# Side-chain substitutions in a nanobody against a rhodanese-like protein

The target is a rhodanese-like domain-containing protein from *Haloferula*; the sequence used may be a single domain of it.

Target sequence: MPADKLPDPASGFELSVKDVEALAPAIASGELCLVDCREQDEWDFNRITGATLVPLSSFAEAAEQVVNANKPTIVYCHHGIRSMRAASWLRSRGLEQSWSMRGGIDAWSDQIDSAVPKY

The site spans helices and loops. It includes an acidic stretch (E39, D41, E42) near F45 and Y119, a loop carrying H78 and H79, and a helix presenting I81, R82, M84 and R85. The binder is a 119-residue nanobody (VHH), numbered sequentially rather than by an antibody scheme.

Starting nanobody: QVQLVESGGGLVQAGGSLRLSCAASGITSSDVDMGWYRQAPGKERELVAGIDSSGSFTYYADSVKGRFTISRDNAKNTVYLQMNSLKPEDTAVYYCAADEVGLLGGFYWGQGTQVTVSS

Here is the predicted structure of the unmutated complex.
């Protein structure tokens, strides 16, 4: 799925793990940002290929680069609660094309890439 | 150990209101995002509302925005979902969830409480 096929942000905050999988080429090219909003210890344990760590604990400072880049952005966390907060924050800062990945890296491990360990 | 106990579900007519409560015990972290999920028959469990540890940040699915309000009372370790202007499509089992931040934190579900909205 090319990045220009993203849904209207007004239709919702969430994308499925399959939607995100289809966007892998846009993530790899840098057309789309994939953000992991978990903490460093969680990132050290596992991660999704192509993601950038932007910890929610310091999000106001750490996410400024994300806001300034002004690219479509998908945020994920462990199960999708924290990333909803992160996506909401990004939209409040003017990055309207911000989404949360439903079910987080846990759902990614279950549905997309079983090589990613669960915790 | 950690328990999340939901209450307040029931049968209500369209246009009515319900207030769900989730009492948490055994959580030792002060950095816990809480949320309400729902699952209708044959559908995926979806995040309905979330709230950060301070109570300052709330976020909602578009389908409930303006009708539902999440809140928390940290002195009682309880999170609430005030559901107003209920519609038949809100019928689901509602689950409380707690996301303890960090690799050593856990993710916990309650047992669920049924909400049925009749027309």
């Amino acid at each position: 799925m090319p990045a220009d096929k993203l849904p209207d942000p007004a239709s919702g905050f969430e994308l499925s793990v399959k939607d995100v999988e289809a966007l892998a080429p846009a993530i790899a090219s840098g057309e789309l940002c994939l953000v992991d909003c978990r903490e460093q210890d969680e990132w050290d344990f596992n991660r999704i290929t192509g993601a950038t760590l932007v910890p929610l604990s310091s999000f106001a400072e750490a996410a400024e680069q994300v806001v300034n880049a002004n690219k479509p952005t998908i945020v994920y966390c462990h199960h999708g609660i924290r990333s909803m907060r992160a996506a909401s924050w990004l939209r409040s800062r003017g990055l309207e094309q911000s989404w949360s990945m439903r079910g987080g890296i846990d759902a990614w491990s279950d549905q997309i890439d079983s090589a990613v360990p669960k915790y | 150990q950690v328990q999340l106990v939901e209450s307040g579900g029931g049968l209500v007519q369209a246009g009515g209101s319900l207030r769900l409560s989730c009492a948490a015990s055994g959580i030792t972290s002060s950095d816990v995002d809480m949320g309400w999920y729902r699952q209708a028959p044959g559908k995926e469990r979806e995040l309905v509302a979330g709230i950060d540890s301070s109570g300052s940040f709330t976020y909602y699915a578009d389908s409930v925005k303006g009708r539902f309000t999440i809140s928390r009372d940290n002195a009682k370790n309880t999170v609430y979902l005030q559901m107003n202007s209920l519609k038949p499509e809100d019928t689901a089992v509602y689950y409380c969830a707690a996301d303890e931040v960090g690799l050593l934190g856990g993710f916990y579900w309650g047992q669920g409480t049924q909400v049925t909205v009749s027309s």

All structures and binding effects described here come from computation, not experiment. Substitutions are always in the nanobody, and each mutant is compared with the parent sequence, the best design up to that point.

## 1. D99→E + V101→K

Changing both CDR3 residues gives a poorer predicted binder. E99 keeps the salt bridge that D99 makes with target R82, while K101 retains the valine's contact with R82 and also reaches target E39. A lysine beside an arginine may be unfavorable, but the two substitutions cannot be separated.

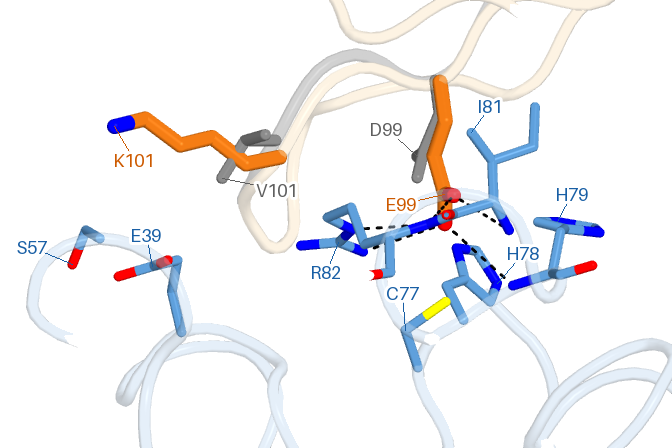
D99→E + V101→K near target E39, I81 and R82, with old side chains in gray, new ones in orange and target residues in blue. Only one of the repeated predictions is pictured each time, with dashes for its possible hydrogen bonds; the discussion ignores those that don't recur across predictions.

## 2. L103→H

This CDR3 substitution is predicted to be advantageous and enters the parent sequence. L103 lies against target D41, E42, F45 and Y119, whereas H103 only grazes the two acids. Neighboring L104 now covers much of that patch and supplies the backbone hydrogen bond to D41. Binder D31 gains a salt bridge to target R85 as binder D52 loses one, and framework E44 hydrogen-bonds to target Q111. The benefit probably comes from this rearrangement more than from any histidine contact.

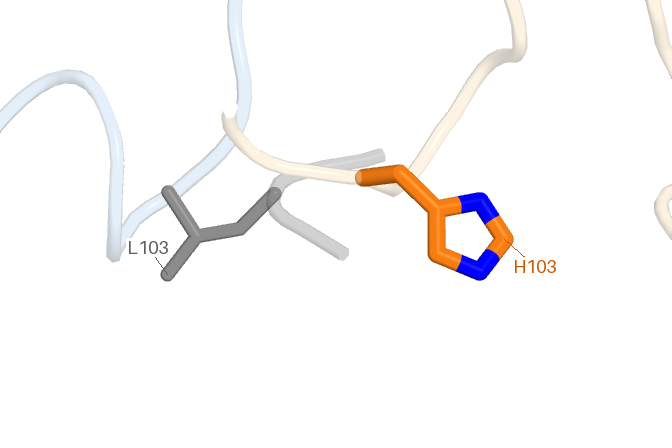
L103→H, with the old binder laid onto the new pose and no target residue close enough to be drawn.

## 3. V101→Q

Glutamine at this CDR3 position leaves predicted binding about the same, and the parent sequence is kept. Q101 preserves the valine's contacts with target L56 and R82 but not S57. Elsewhere, binder D62 gains a hydrogen bond to the backbone of target G12 and binder D31 loses its salt bridge, changes that may offset each other.

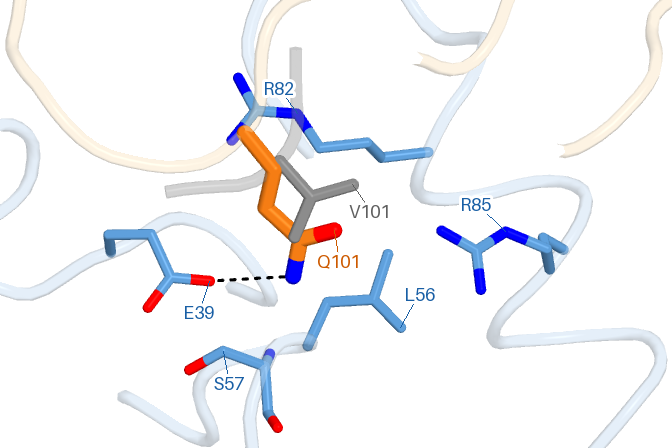
V101→Q beside target L56, S57 and R82.

## 4. F57→M + F107→Q

Replacing these phenylalanines, in CDR2 and CDR3 respectively, brings a large predicted loss. In the parent sequence, F57 rests on target M84, R85 and S88, and F107 on target H79. The mutant cannot be placed reliably, so its contacts are unknown and neither substitution can be singled out.

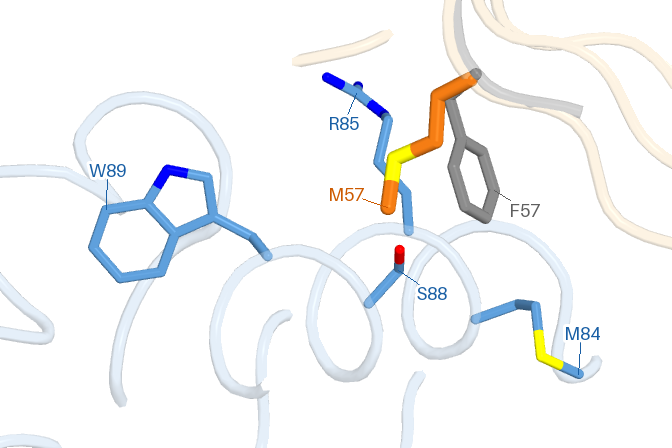
F57→M near target M84, R85 and S88, with the mutant laid onto the earlier design's pose.

## 5. V101→I + L104→F

With these two CDR3 substitutions the nanobody is a better predicted binder, and both are carried forward. F104 lacks the leucine's backbone hydrogen bond to target D41, but keeps its contacts with D41, E42 and Y119 and adds F45. An aromatic ring plausibly suits a patch containing two other rings. I101 touches only target R82, fewer neighbors than the valine, although its own contribution is unresolved.

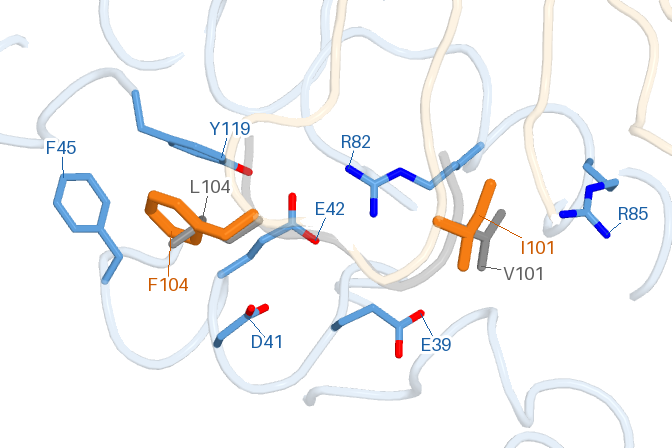
V101→I + L104→F with target D41, E42, F45, R82 and Y119.

## 6. D52→N + I101→D

This CDR2 and CDR3 pair is predicted to be severely damaging. N52 lies against target R85 as D52 does, and D101 adds a salt bridge to target R82. However, the framework loses the hydrogen bond from E44 to target Q111 and the contact of W109 with target H79. Removing a negative charge near R85, or placing one near target E39, may cost more than the new salt bridge returns.

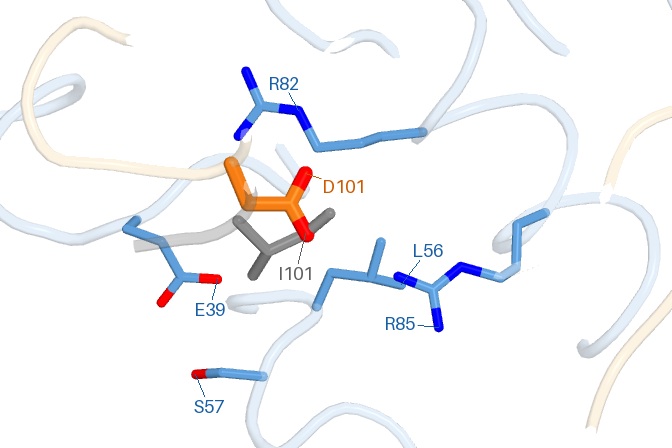
I101→D among target E39, L56, S57 and R82.

## 7. D33→I + H103→R

These substitutions in CDR1 and CDR3 yield a predicted gain, and both join the parent sequence. D33 touches target I81 and forms a salt bridge with R85; I33 instead nestles against I81, R82 and R85. Binder D52 recovers its salt bridge to R85, and framework Y37 returns to I81. Isoleucine plausibly suits the nonpolar surface formed by I81 and the arginine stems. Neither H103 nor R103 contacts the target consistently, though an indirect effect remains possible.

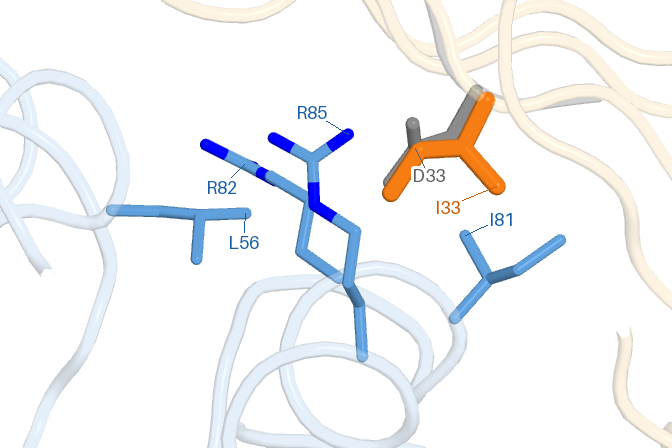
D33→I beside target I81, R82 and R85.

## 8. F57→E

A glutamate here in CDR2 is predicted to be neutral, so the parent sequence stands. The ring's contacts with target M84, R85 and S88 disappear, and E57 finds no lasting partner, while binder Y59 picks up R85. F57 therefore appears dispensable, which points toward F107→Q as the likelier problem in mutant 4.

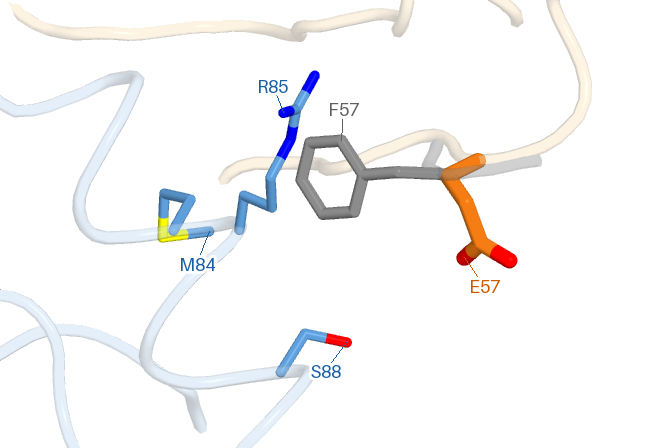
F57→E near target M84, R85 and S88.

## 9. I33→D + F104→L

Restoring the starting residues at these CDR1 and CDR3 positions makes a much poorer predicted binder. D33 regains its salt bridge with target R85 but gives up the isoleucine's contacts with I81 and R82, and binder D31 loses its own bridge to R85. L104 still reaches target E42, F45 and Y119 and hydrogen-bonds to D41 through its backbone. The larger nonpolar side chains seem preferable, at one position or both.

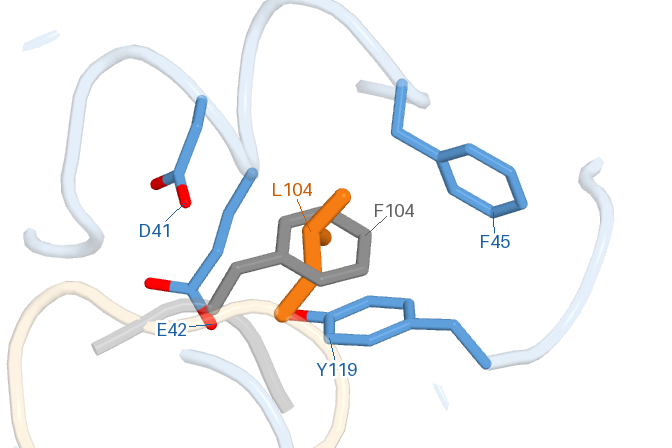
F104→L with target D41, E42, F45 and Y119.

## 10. G105→D + F107→M

A large predicted loss follows these two CDR3 substitutions. D105 leans on target Y119, which the glycine only brushes, and M107 touches target H79 and I81 just as F107 does. The contacts do not explain the result. Loss of glycine's backbone freedom, added negative charge near the target's acidic stretch, or loss of the flat ring could each contribute.

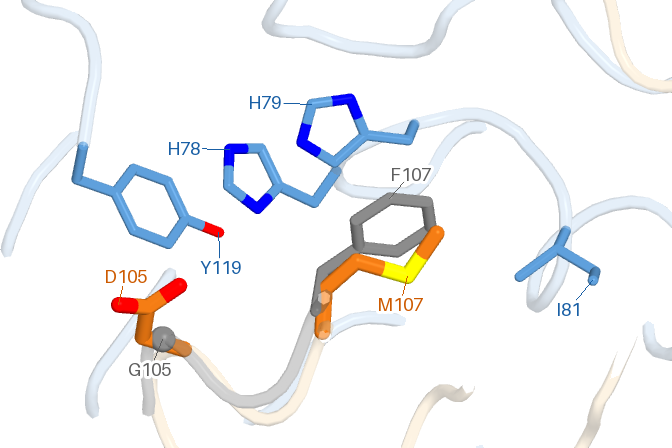
G105→D + F107→M near target H79, I81 and Y119.

## 11. D31→E + F57→Q

Together, these CDR1 and CDR2 substitutions are predicted to be tolerated without benefit, and neither is adopted. E31 maintains the aspartate's salt bridge to target R85, suggesting that either acid can serve. Q57 loses the ring's contacts with target M84, R85 and S88, and binder Y59 again picks up R85, much as in mutant 8.

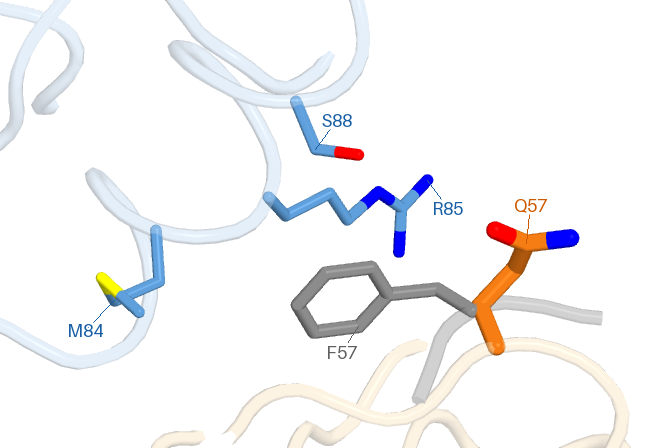
F57→Q near target M84, R85 and S88.

## 12. Y59→F + D99→P

Combining these CDR2 and CDR3 changes is predicted to be highly damaging. In the parent sequence, Y59 touches target M84, while D99 lies against target I81 and R82 and forms a salt bridge with the latter. No dependable binding arrangement emerges for the mutant. Proline removes the charge and constrains the loop, making it the stronger suspect, but loss of the tyrosine hydroxyl is not tested alone.

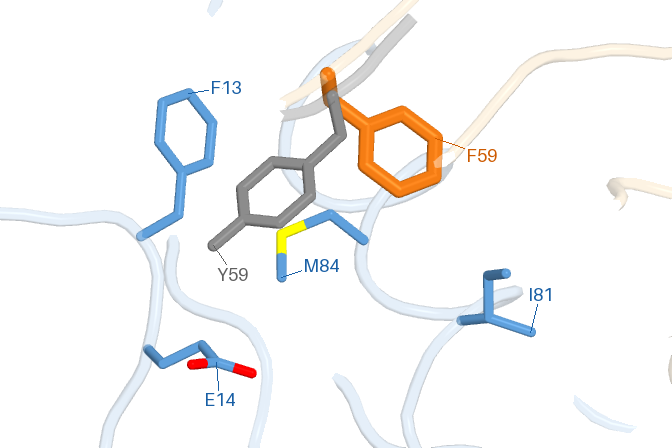
Y59→F near target F13, I81 and M84, with the mutant laid onto the earlier design's pose.

## 13. G35→D + Y59→D

Aspartates at these CDR1 and CDR2 positions give a far poorer predicted binder. G35 lies just within reach of target I81, and Y59 against target M84. The mutant's placement is too uncertain to assign contacts. Both substitutions would bring charge to a nonpolar surface, and D35 may also lack room.

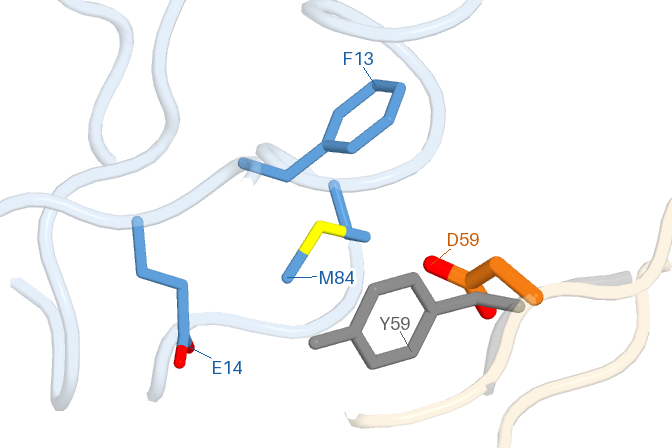
Y59→D near target F13, E14 and M84, with the mutant laid onto the earlier design's pose.

## 14. F107→D

This single CDR3 substitution produces a large predicted loss. D107 hydrogen-bonds to target H78 and H79 but abandons the ring's contact with I81. The disturbance spreads: binder I33 loses target R82, binder F104 loses target F45, and binder E44 loses target Q111. The new hydrogen bonds apparently cannot replace a ring seated against H79 and I81.

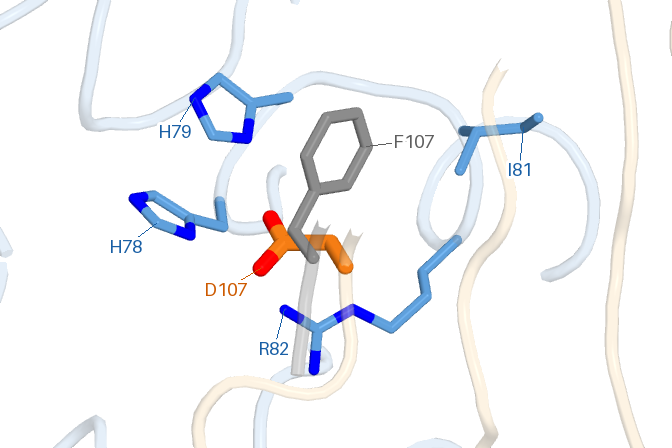
F107→D beside target H78, H79 and I81.

## 15. F104→V + F107→V

Shortening both CDR3 phenylalanines to valine is predicted to be strongly damaging. V104 retains only target D41, losing E42, F45 and Y119; V107 keeps target H79 but no longer reaches I81. Because valine is also nonpolar, size and shape seem to matter at one or both positions.

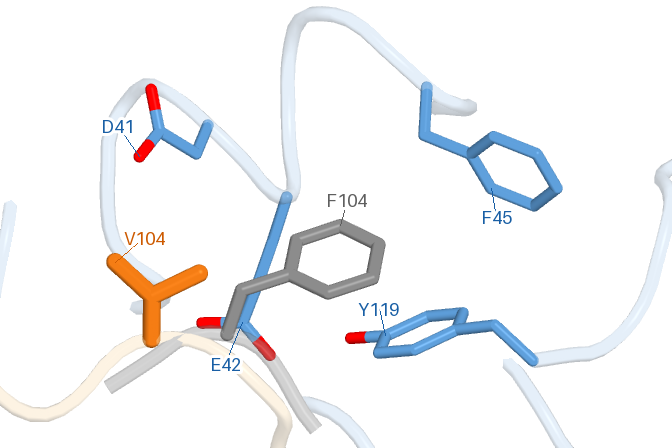
F104→V with target D41, E42, F45 and Y119.

## 16. I33→E

Glutamate at this CDR1 position brings a predicted loss. E33 keeps contact with target I81 and R85 and forms a salt bridge with R85, but lets go of R82, while binder D31 loses its bridge to R85. The new acid may merely displace an existing partner of that arginine. This single substitution supports a role for I33 in mutants 7 and 9.

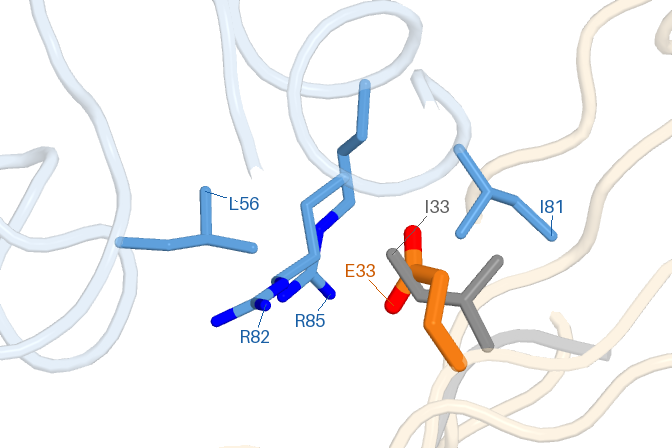
I33→E beside target I81, R82 and R85.

## What the target favors

The best design overall is mutant 7, which carries D33→I + V101→I + L103→R + L104→F relative to the start. It is a far better predicted binder than the starting nanobody, and its interface is modelled with confidence.

Final nanobody: QVQLVESGGGLVQAGGSLRLSCAASGITSSDVIMGWYRQAPGKERELVAGIDSSGSFTYYADSVKGRFTISRDNAKNTVYLQMNSLKPEDTAVYYCAADEIGRFGGFYWGQGTQVTVSS

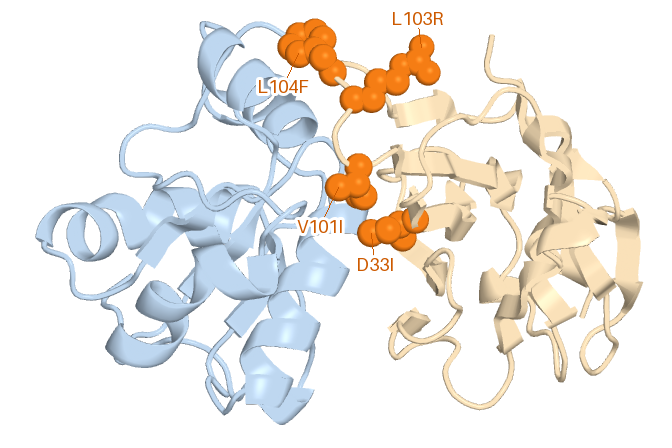
The final complex, with the target in pale blue, the binder in pale orange and side chains that differ from the start as orange spheres.

The predictions favor nonpolar coverage of target I81 and its neighbors. Binder position 33 prefers isoleucine to an acid, and position 107 does best with phenylalanine against target H79 and I81. Framework Y37, L47 and W109, together with Y59 in CDR2, complete the cover over target H79, I81 and M84. Binder F104 suits the target's D41, E42, F45 and Y119 patch, and I101 sits against target L56, S57 and R82, although the evidence for both comes from paired substitutions.

Acids appear best kept where they already meet the target's arginines: binder D31 and D52 at R85, and D99 at R82. Binder position 57 tolerates glutamate or glutamine, and position 103 needs no direct contact.

The predictions argue against shrinking the aromatic residues of CDR3 and against acids at binder positions 33 and 107. With less certainty, they also disfavor charge at 35, 59, 101 or 105 and proline at 99. On this surface, an extra salt bridge or hydrogen bond is not expected to compensate for lost nonpolar contact.